The target is a bacterial FAS1 domain-containing protein, or possibly one domain of it. The binding site spans helices, strands and loops, mixing hydrophobic side chains with polar groups and exposed backbone.

Target sequence: MRKLLAPLAIVGLLVSCGGDDSDVTPSTEAASTEETTTEAPAEEATDIVAIASGNEDFSTLVAAVAAAGLVETLQGEGPFTVFAPTNEAFAALPAGLVDKLLLPENKDLLVKILTYHVVSGTVLAADVTAGDVPTVEGQNITITTDMGVKVNGATVTATDIIASNGVIHVIDAVILPPDVDPSAL

Starting nanobody: QVQLVESGGGSAQPGGSLRLSCAVSGSTSKPDFMGWFRQAPGKQRELVARIHVPFGVPNYADSVKGRFTISRDNGWNTVYLQSNSLKPEDSAVYYCNVMYRPPGSFDTYDYWGQGTQVTVSS

This is the structural model for those sequences.
């Protein structure tokens, strides 16, 4: 009995469908009403800058990006691959160096260092290959993959943080362009 | 299908100036870099200057910093090299270059112009 009715419940497919079949749903979606309006969550910005700003481990990086005037650029269409050093990575630089780089007189150097961490395109960890890669700054970084993924010797510690305009890979050291001498600051 | 045509090469005296131009046609997308390389007889081709197109950031070889200025039009159809304070060692064939990066890869591919001769007499 129970099972035989089940097939008729498939009929329910047919009969109860009537309910949702009130084909007379005219264009009335007027109802649509509602409200619709609500929402637009400022969708949260999910770009590279927004993601970095939402993570305390990147607070020094975010401050540096802001001081370099690169926020709007990094919120652009991209796509970008960013090798993002953590606060601990910045702390491993010589004492006082970050404070000097944040001075307005060093803005061009800060831009140079930060753009050395950016590569055009979206490259996921699975697609990374060893070799030299030109950065936005213009000089190459060297990627190796034989003992984990490294960029100029800095270890990639987390990968594939997806943003709307690219991807972030976390590194454990700040990488410097080869023509930058930190001792000269 | 991307084609690059250089112009503006020629002869100059030491301390003189030349402005190189490169017209880019056949491109349907924004390149990653646009720039200039040069090759003197018996030497390897070397970067002179290039611009990262999305960021607008230029990069210069040390040998030309402060003397050469790279620029482009508002789009990416033309790139220029303003070459001031020319020296005999700037004599070379100058090549326009655009570089593209396919999505999802660190690979790149380049297009090159035919080159234009710059000669700075001693």
């Amino acid at each position: 009995m129970r099972k035989l009715l089940a097939p008729l419940a498939i009929v329910g497919l047919l009969v109860s469908c009537g309910g949702d079949d009130s084909d007379v749903t005219p264009s009335t979606e007027a109802a649509s009403t509602e409200e619709t309006t609500t929402e637009a969550p400022a969708e949260e910005a999910t770009d590279i800058v927004a993601i970095a700003s939402g993570n305390e481990d990147f607070s020094t990086l975010v401050a540096a990006v802001a001081a370099a005037g690169l926020v709007e650029t990094l919120q652009g269409e991209g796509p970008f691959t960013v090798f993002a050093p953590t606060n601990e990575a910045f702390a491993a630089l010589p004492a006082g160096l970050v404070d000097k780089l944040l001075l307005p007189e060093n803005k061009d150097l800060l831009v140079k260092i930060l753009t050395y961490h950016v590569v055009s395109g979206t490259v996921l960890a699975a697609d990374v290959t060893a070799g030299d890669v030109p950065t936005v700054e213009g000089q190459n970084i060297t990627i190796t993959t034989d003992m984990g993924v490294k960029v100029n010797g800095a270890t990639v510690t987390a990968t594939d943080i997806i943003a709307s305009n690219g991807v972030i890979h976390v590194i454990d050291a700040v990488i410097l362009p080869p023509d930058v001498d930190p001792s000269a600051l | 299908q991307v084609q690059l045509v250089e112009s503006g090469g020629g002869s100059a005296q030491p301390g003189g100036s030349l402005r190189l131009s490169c017209a880019v046609s056949g491109s349907t997308s924004k390149p990653d870099f646009m720039g200039w390389f040069r090759q003197a007889p018996g030497k390897q081709r070397e970067l002179v200057a290039r611009i990262h197109v999305p960021f607008g950031v230029p990069n210069y070889a040390d040998s030309v910093k402060g003397r050469f200025t790279i620029s482009r039009d508002n789009g990416w159809n033309t790139v220029y090299l303003q070459s001031n304070s020319l020296k005999p060692e700037d004599s070379a064939v100058y090549y326009c270059n655009v570089m593209y990066r396919p999505p999802g890869s660190f690979d790149t591919y380049d297009y090159w112009g035919q080159g234009t001769q710059v000669t700075v007499s001693s």

Every structure and outcome here is a computed prediction, not a laboratory measurement. Numbering runs sequentially along each chain, without an antibody scheme. Substitutions are always in the binder, and each mutant is built on and compared with the current lead, initially the starting nanobody.

Problem. In CDR2, P54 only grazes target F80. What would you expect from P54D?

Solution. Expect much stronger binding; this mutant becomes the current lead. D54 packs against F80, while binder D32 trades its hydrogen bond to target S120 for packing. Fuller contact with F80 may help, as might freeing the loop from proline's constraint.

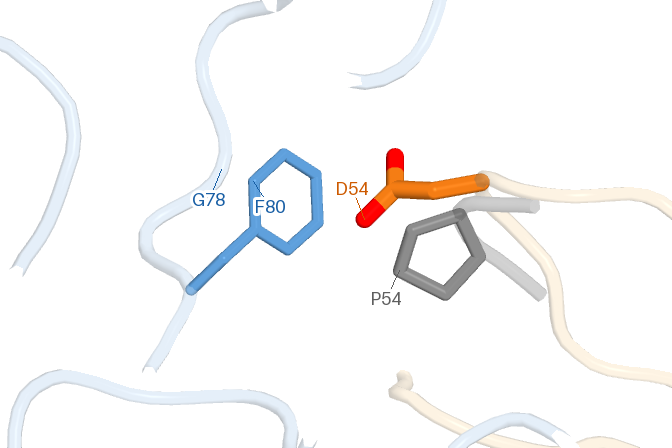
P54D beside target G78 and F80, with the old side chain gray, the new one orange and target residues blue. Each close-up shows one of several predicted models, with close polar atoms joined by dashes; the text follows the consensus of the predictions, so the two can differ.

Problem. In CDR3, R101 hydrogen-bonds to the backbone of target S120 and P134. Evaluate R101S: better binder, worse, or equivalent?

Solution. Better, by prediction, and it is carried forward. S101 gives up those bonds and rests against S120. Accommodating a long, charged arginine may cost more than its bonds repay.

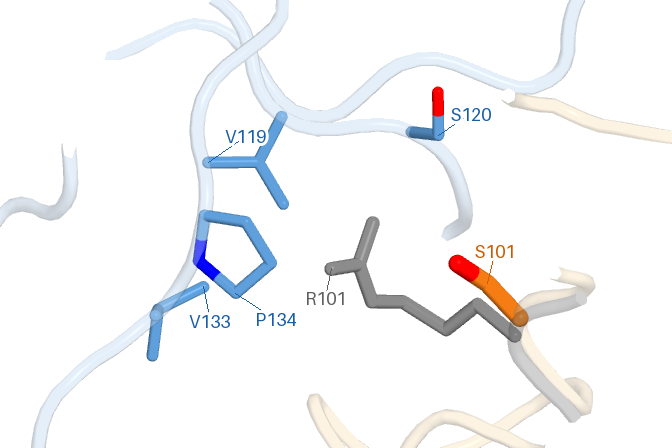
R101S with target V119, S120, V133 and P134.

Problem. In CDR3, Y100 has no steady target contact and S101 rests against target S120. State whether Y100F+S101R is favourable or unfavourable.

Solution. Unfavourable in the model. F100 also stays out of contact, and R101 regains its backbone bonds. This fits a preference for serine at 101, though Y100F may contribute.

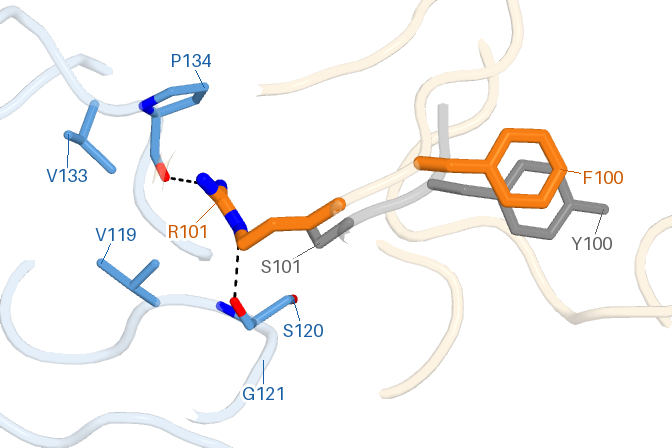
Y100F+S101R near target S120, G121 and P134.

Problem. In CDR2, F55 nestles among target L70, T73, L74, F80, T115, V118 and V136. What would you expect from F55L?

Solution. Expect much weaker binding. No reliable binding arrangement emerges. Leucine is hydrophobic too, but probably cannot fill this pocket as a flat aromatic ring does.

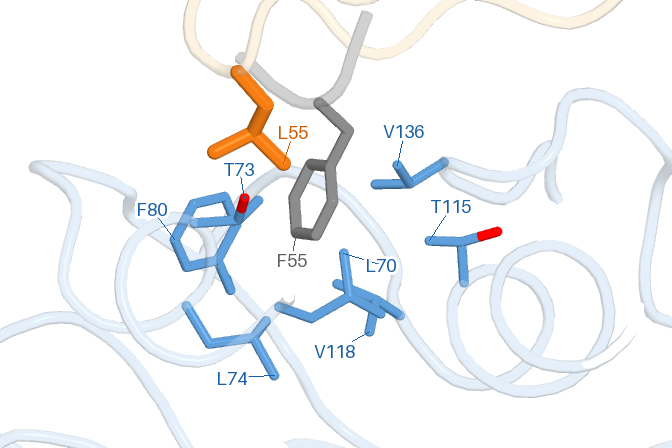
F55L amid target L70, L74, F80, V118 and V136.

Problem. P58 in CDR2 makes no lasting contact with the target. Evaluate P58K.

Solution. A better binder, as computed, and the new lead. K58 makes no lasting contact either. Elsewhere, binder K30 bonds to the backbone of target G78, binder F106 reaches target F83 and binder T108 meets target P134, while binder N59 leaves target G138. The benefit seems indirect, perhaps through loop shape.

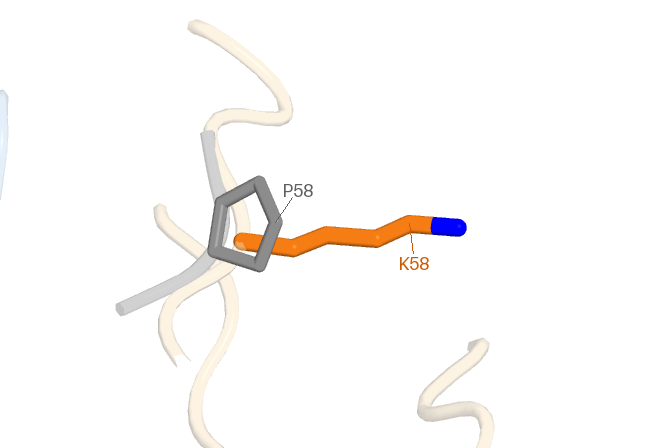
P58K, with no target residue close enough to draw.

Problem. Y109 in CDR3 also lacks a steady target contact. Is Y109P favourable or unfavourable?

Solution. Predicted to be unfavourable. P109 stays clear of the target, but binder K30 and R50 lose their bonds to the target backbone, and binder F106 loses target T81. Proline may distort the support for CDR3.

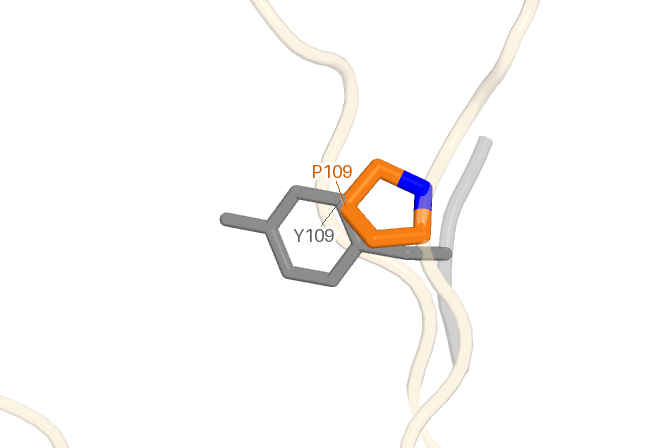
Y109P, with no target residue within drawing range.

Problem. In the lead that now carries K58, F55 occupies the same pocket. What would you expect from F55L in this setting?

Solution. Expect far weaker binding again, with no dependable placement on the target. K58 does not appear to make up for the missing ring.

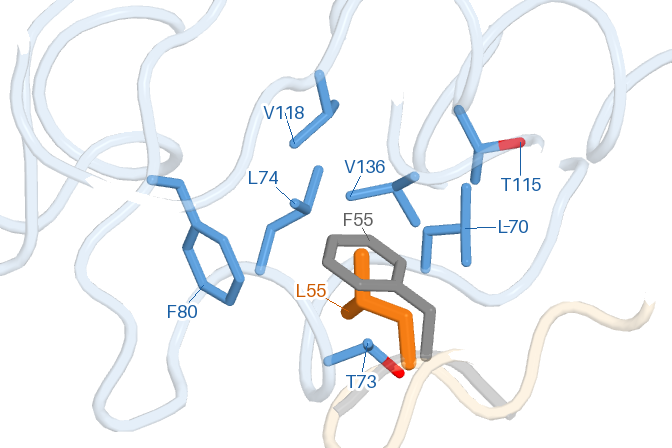
F55L with target T73, F80, T115 and neighbouring pocket residues.

Problem. Evaluate F55W, which puts a larger aromatic in place of the ring lying between target L74, F80 and V118.

Solution. A much worse binder in the prediction. W55 touches the same pocket residues, but binder K30, D54 and F106 lose target G78, F80 and T81, respectively. The bulkier ring probably keeps the nanobody from seating properly.

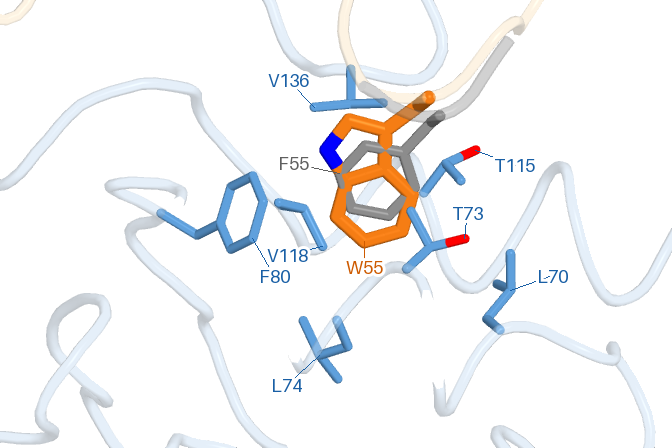
F55W among target L70, L74, F80, V118 and V136.

Problem. H52 in CDR2 hydrogen-bonds to target S120 and leans on target V136; T108 in CDR3 touches target P134. State whether H52K+T108H is favourable.

Solution. Strongly unfavourable, as modelled, with no convincing complex. A charged lysine may sit poorly against valine, or histidine may crowd P134; the pair does not separate these explanations.

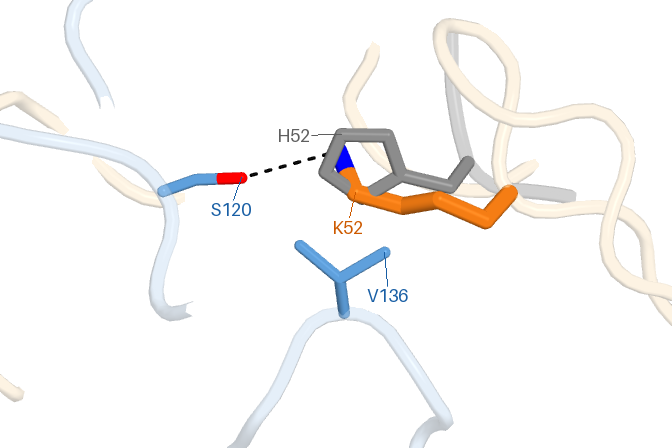
H52K beside target S120 and V136.

Problem. N59 in CDR2 bonds to the backbone of target E137, and G104 in CDR3 forms a backbone-to-backbone bond with target T122. What would you expect from N59I+G104E?

Solution. Expect weaker binding. I59 packs on target G138, and E104 merely brushes target T122, V123 and D127. Binder P103 takes over the T122 bond and binder D32 bonds to target S120, but binder K30, R50 and H52 lose hydrogen bonds. Isoleucine's lack of a polar side chain, or glutamate's charge near D127, could be responsible.

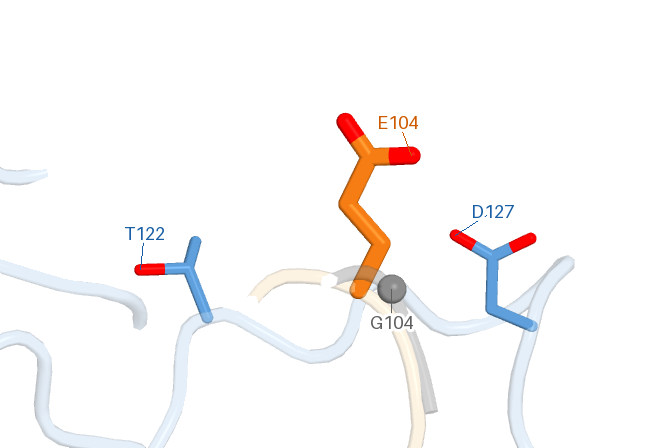
G104E near target T122 and D127.

Problem. D32 in CDR1 rests against target S120, and G104 holds its backbone bond to target T122. Evaluate D32N+G104S.

Solution. Better, the model predicts, and both substitutions join the lead. N32 hydrogen-bonds to S120 as binder H52 stops doing so. S104 only skims the target, while binder P103 bonds to the T122 backbone. A neutral amide may suit S120 and serine may reshape CDR3, but neither can be credited alone.

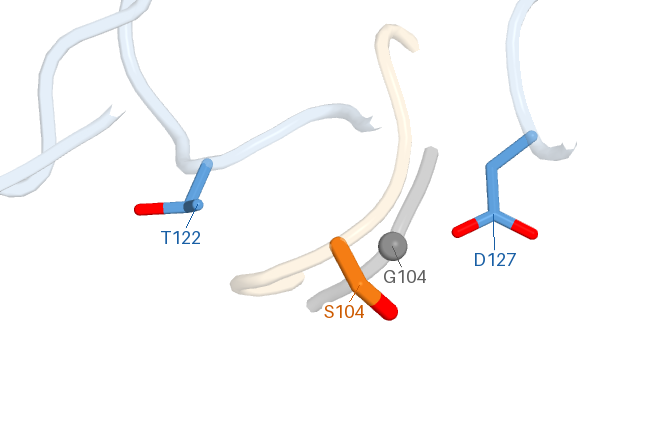
G104S near target T122 and D127.

Problem. D54 in CDR2 packs against target F80. Is D54A favourable or unfavourable?

Solution. Strongly unfavourable, by computation. A54 loses F80 and only grazes target T73. Since proline also fares much worse than aspartate, the contact with F80 plausibly matters, although aspartate might also stabilise the turn.

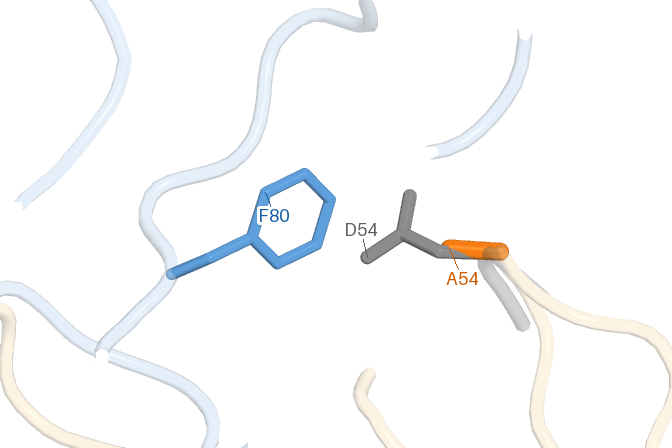
D54A beside target F80.

Problem. F55 still fills the pocket lined by target L74, F80 and V118. What would you expect from F55P?

Solution. Expect much weaker binding, with no trustworthy docked structure. Proline probably leaves the pocket largely empty while constraining the loop.

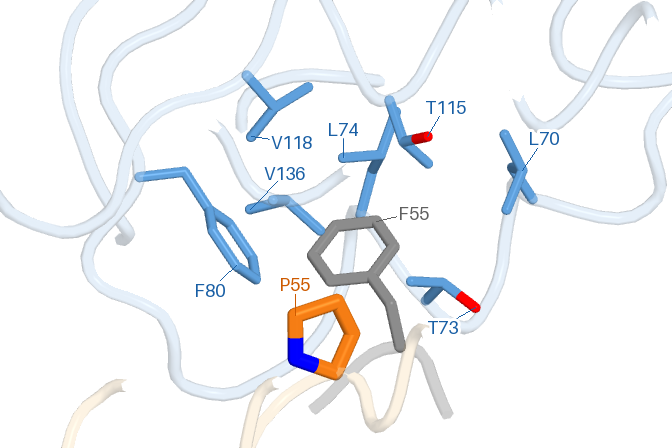
F55P amid target L70, L74, F80, V118 and V136.

Problem. R50 in CDR2 hydrogen-bonds to the backbone of target G138. Evaluate R50Y.

Solution. A worse binder, as predicted. Y50 packs on G138 and the nanobody shifts. New contacts include a salt bridge from binder K58 to target D108, but binder N32, F33 and D54 lose target S120, V136 and F80, respectively. Arginine's bond probably helps set the orientation.

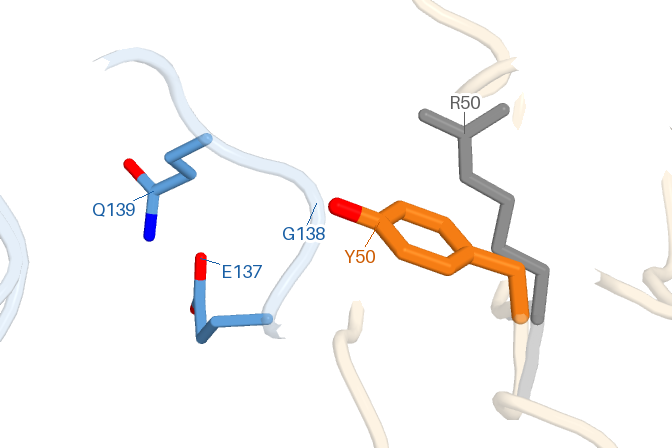
R50Y near target E137, G138 and Q139, with the old binder laid onto the new pose.

Problem. H52 in CDR2 now only packs against target V136. State whether H52I is favourable.

Solution. Strongly unfavourable in the model, which finds no reliable complex. Although isoleucine seems a natural partner for valine, its branched shape may not fit where a flat, polar ring does.

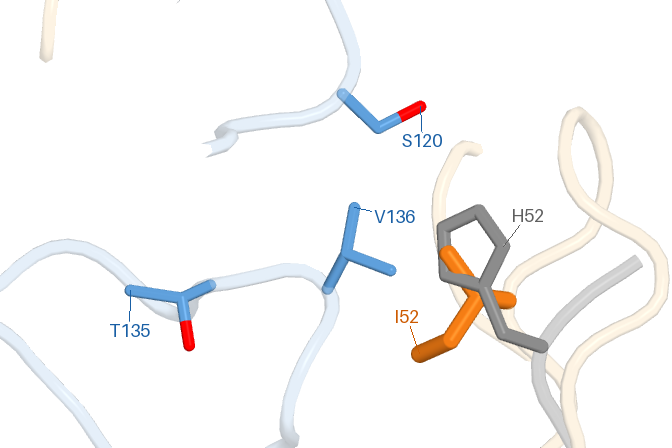
H52I with target S120, T135 and V136.

Problem. H52 leans on target V136, while S104 in CDR3 skims target T122, V123 and D127. What would you expect from H52N+S104G?

Solution. Expect weaker binding. N52 keeps the V136 contact and G104 still skims the same residues, but binder N32 and P103 lose their hydrogen bonds to target S120 and T122. Asparagine may imitate histidine imperfectly, or glycine may loosen CDR3.

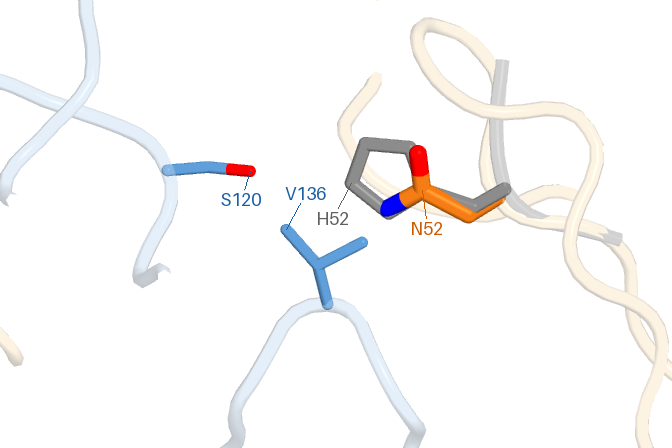
H52N beside target S120 and V136.

The best design overall carries D32N+P54D+P58K+R101S+G104S. It has a confidently modelled interface and is predicted to bind far better than the starting nanobody.

Final sequence: QVQLVESGGGSAQPGGSLRLSCAVSGSTSKPNFMGWFRQAPGKQRELVARIHVDFGVKNYADSVKGRFTISRDNGWNTVYLQSNSLKPEDSAVYYCNVMYSPPSSFDTYDYWGQGTQVTVSS

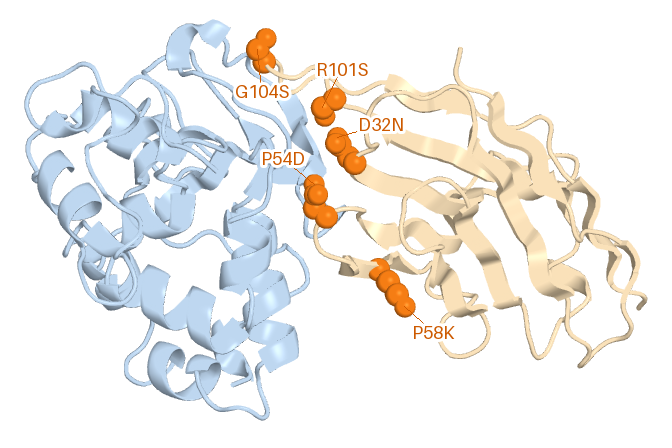
The final complex, with the target pale blue, the binder pale orange and the side chains that differ from the start as orange spheres.

The predictions favour phenylalanine at binder position 55, fitted into the pocket around target L74, F80 and V118. Nearby, they favour aspartate at 54 against target F80, histidine at 52 against target V136, and arginine at 50 bonding to the target G138 backbone. Binder F106 covers a second hydrophobic patch, including target F83, V119 and I143, though its importance is untested.

Around these contacts, the models prefer serine to arginine at binder position 101 and lysine to proline at 58. Asparagine at 32, bonding to target S120, and serine at 104 are supported as a pair. The predictions argue against a smaller or larger residue at 55, alanine at 54, isoleucine at 52, tyrosine at 50 and proline at 109.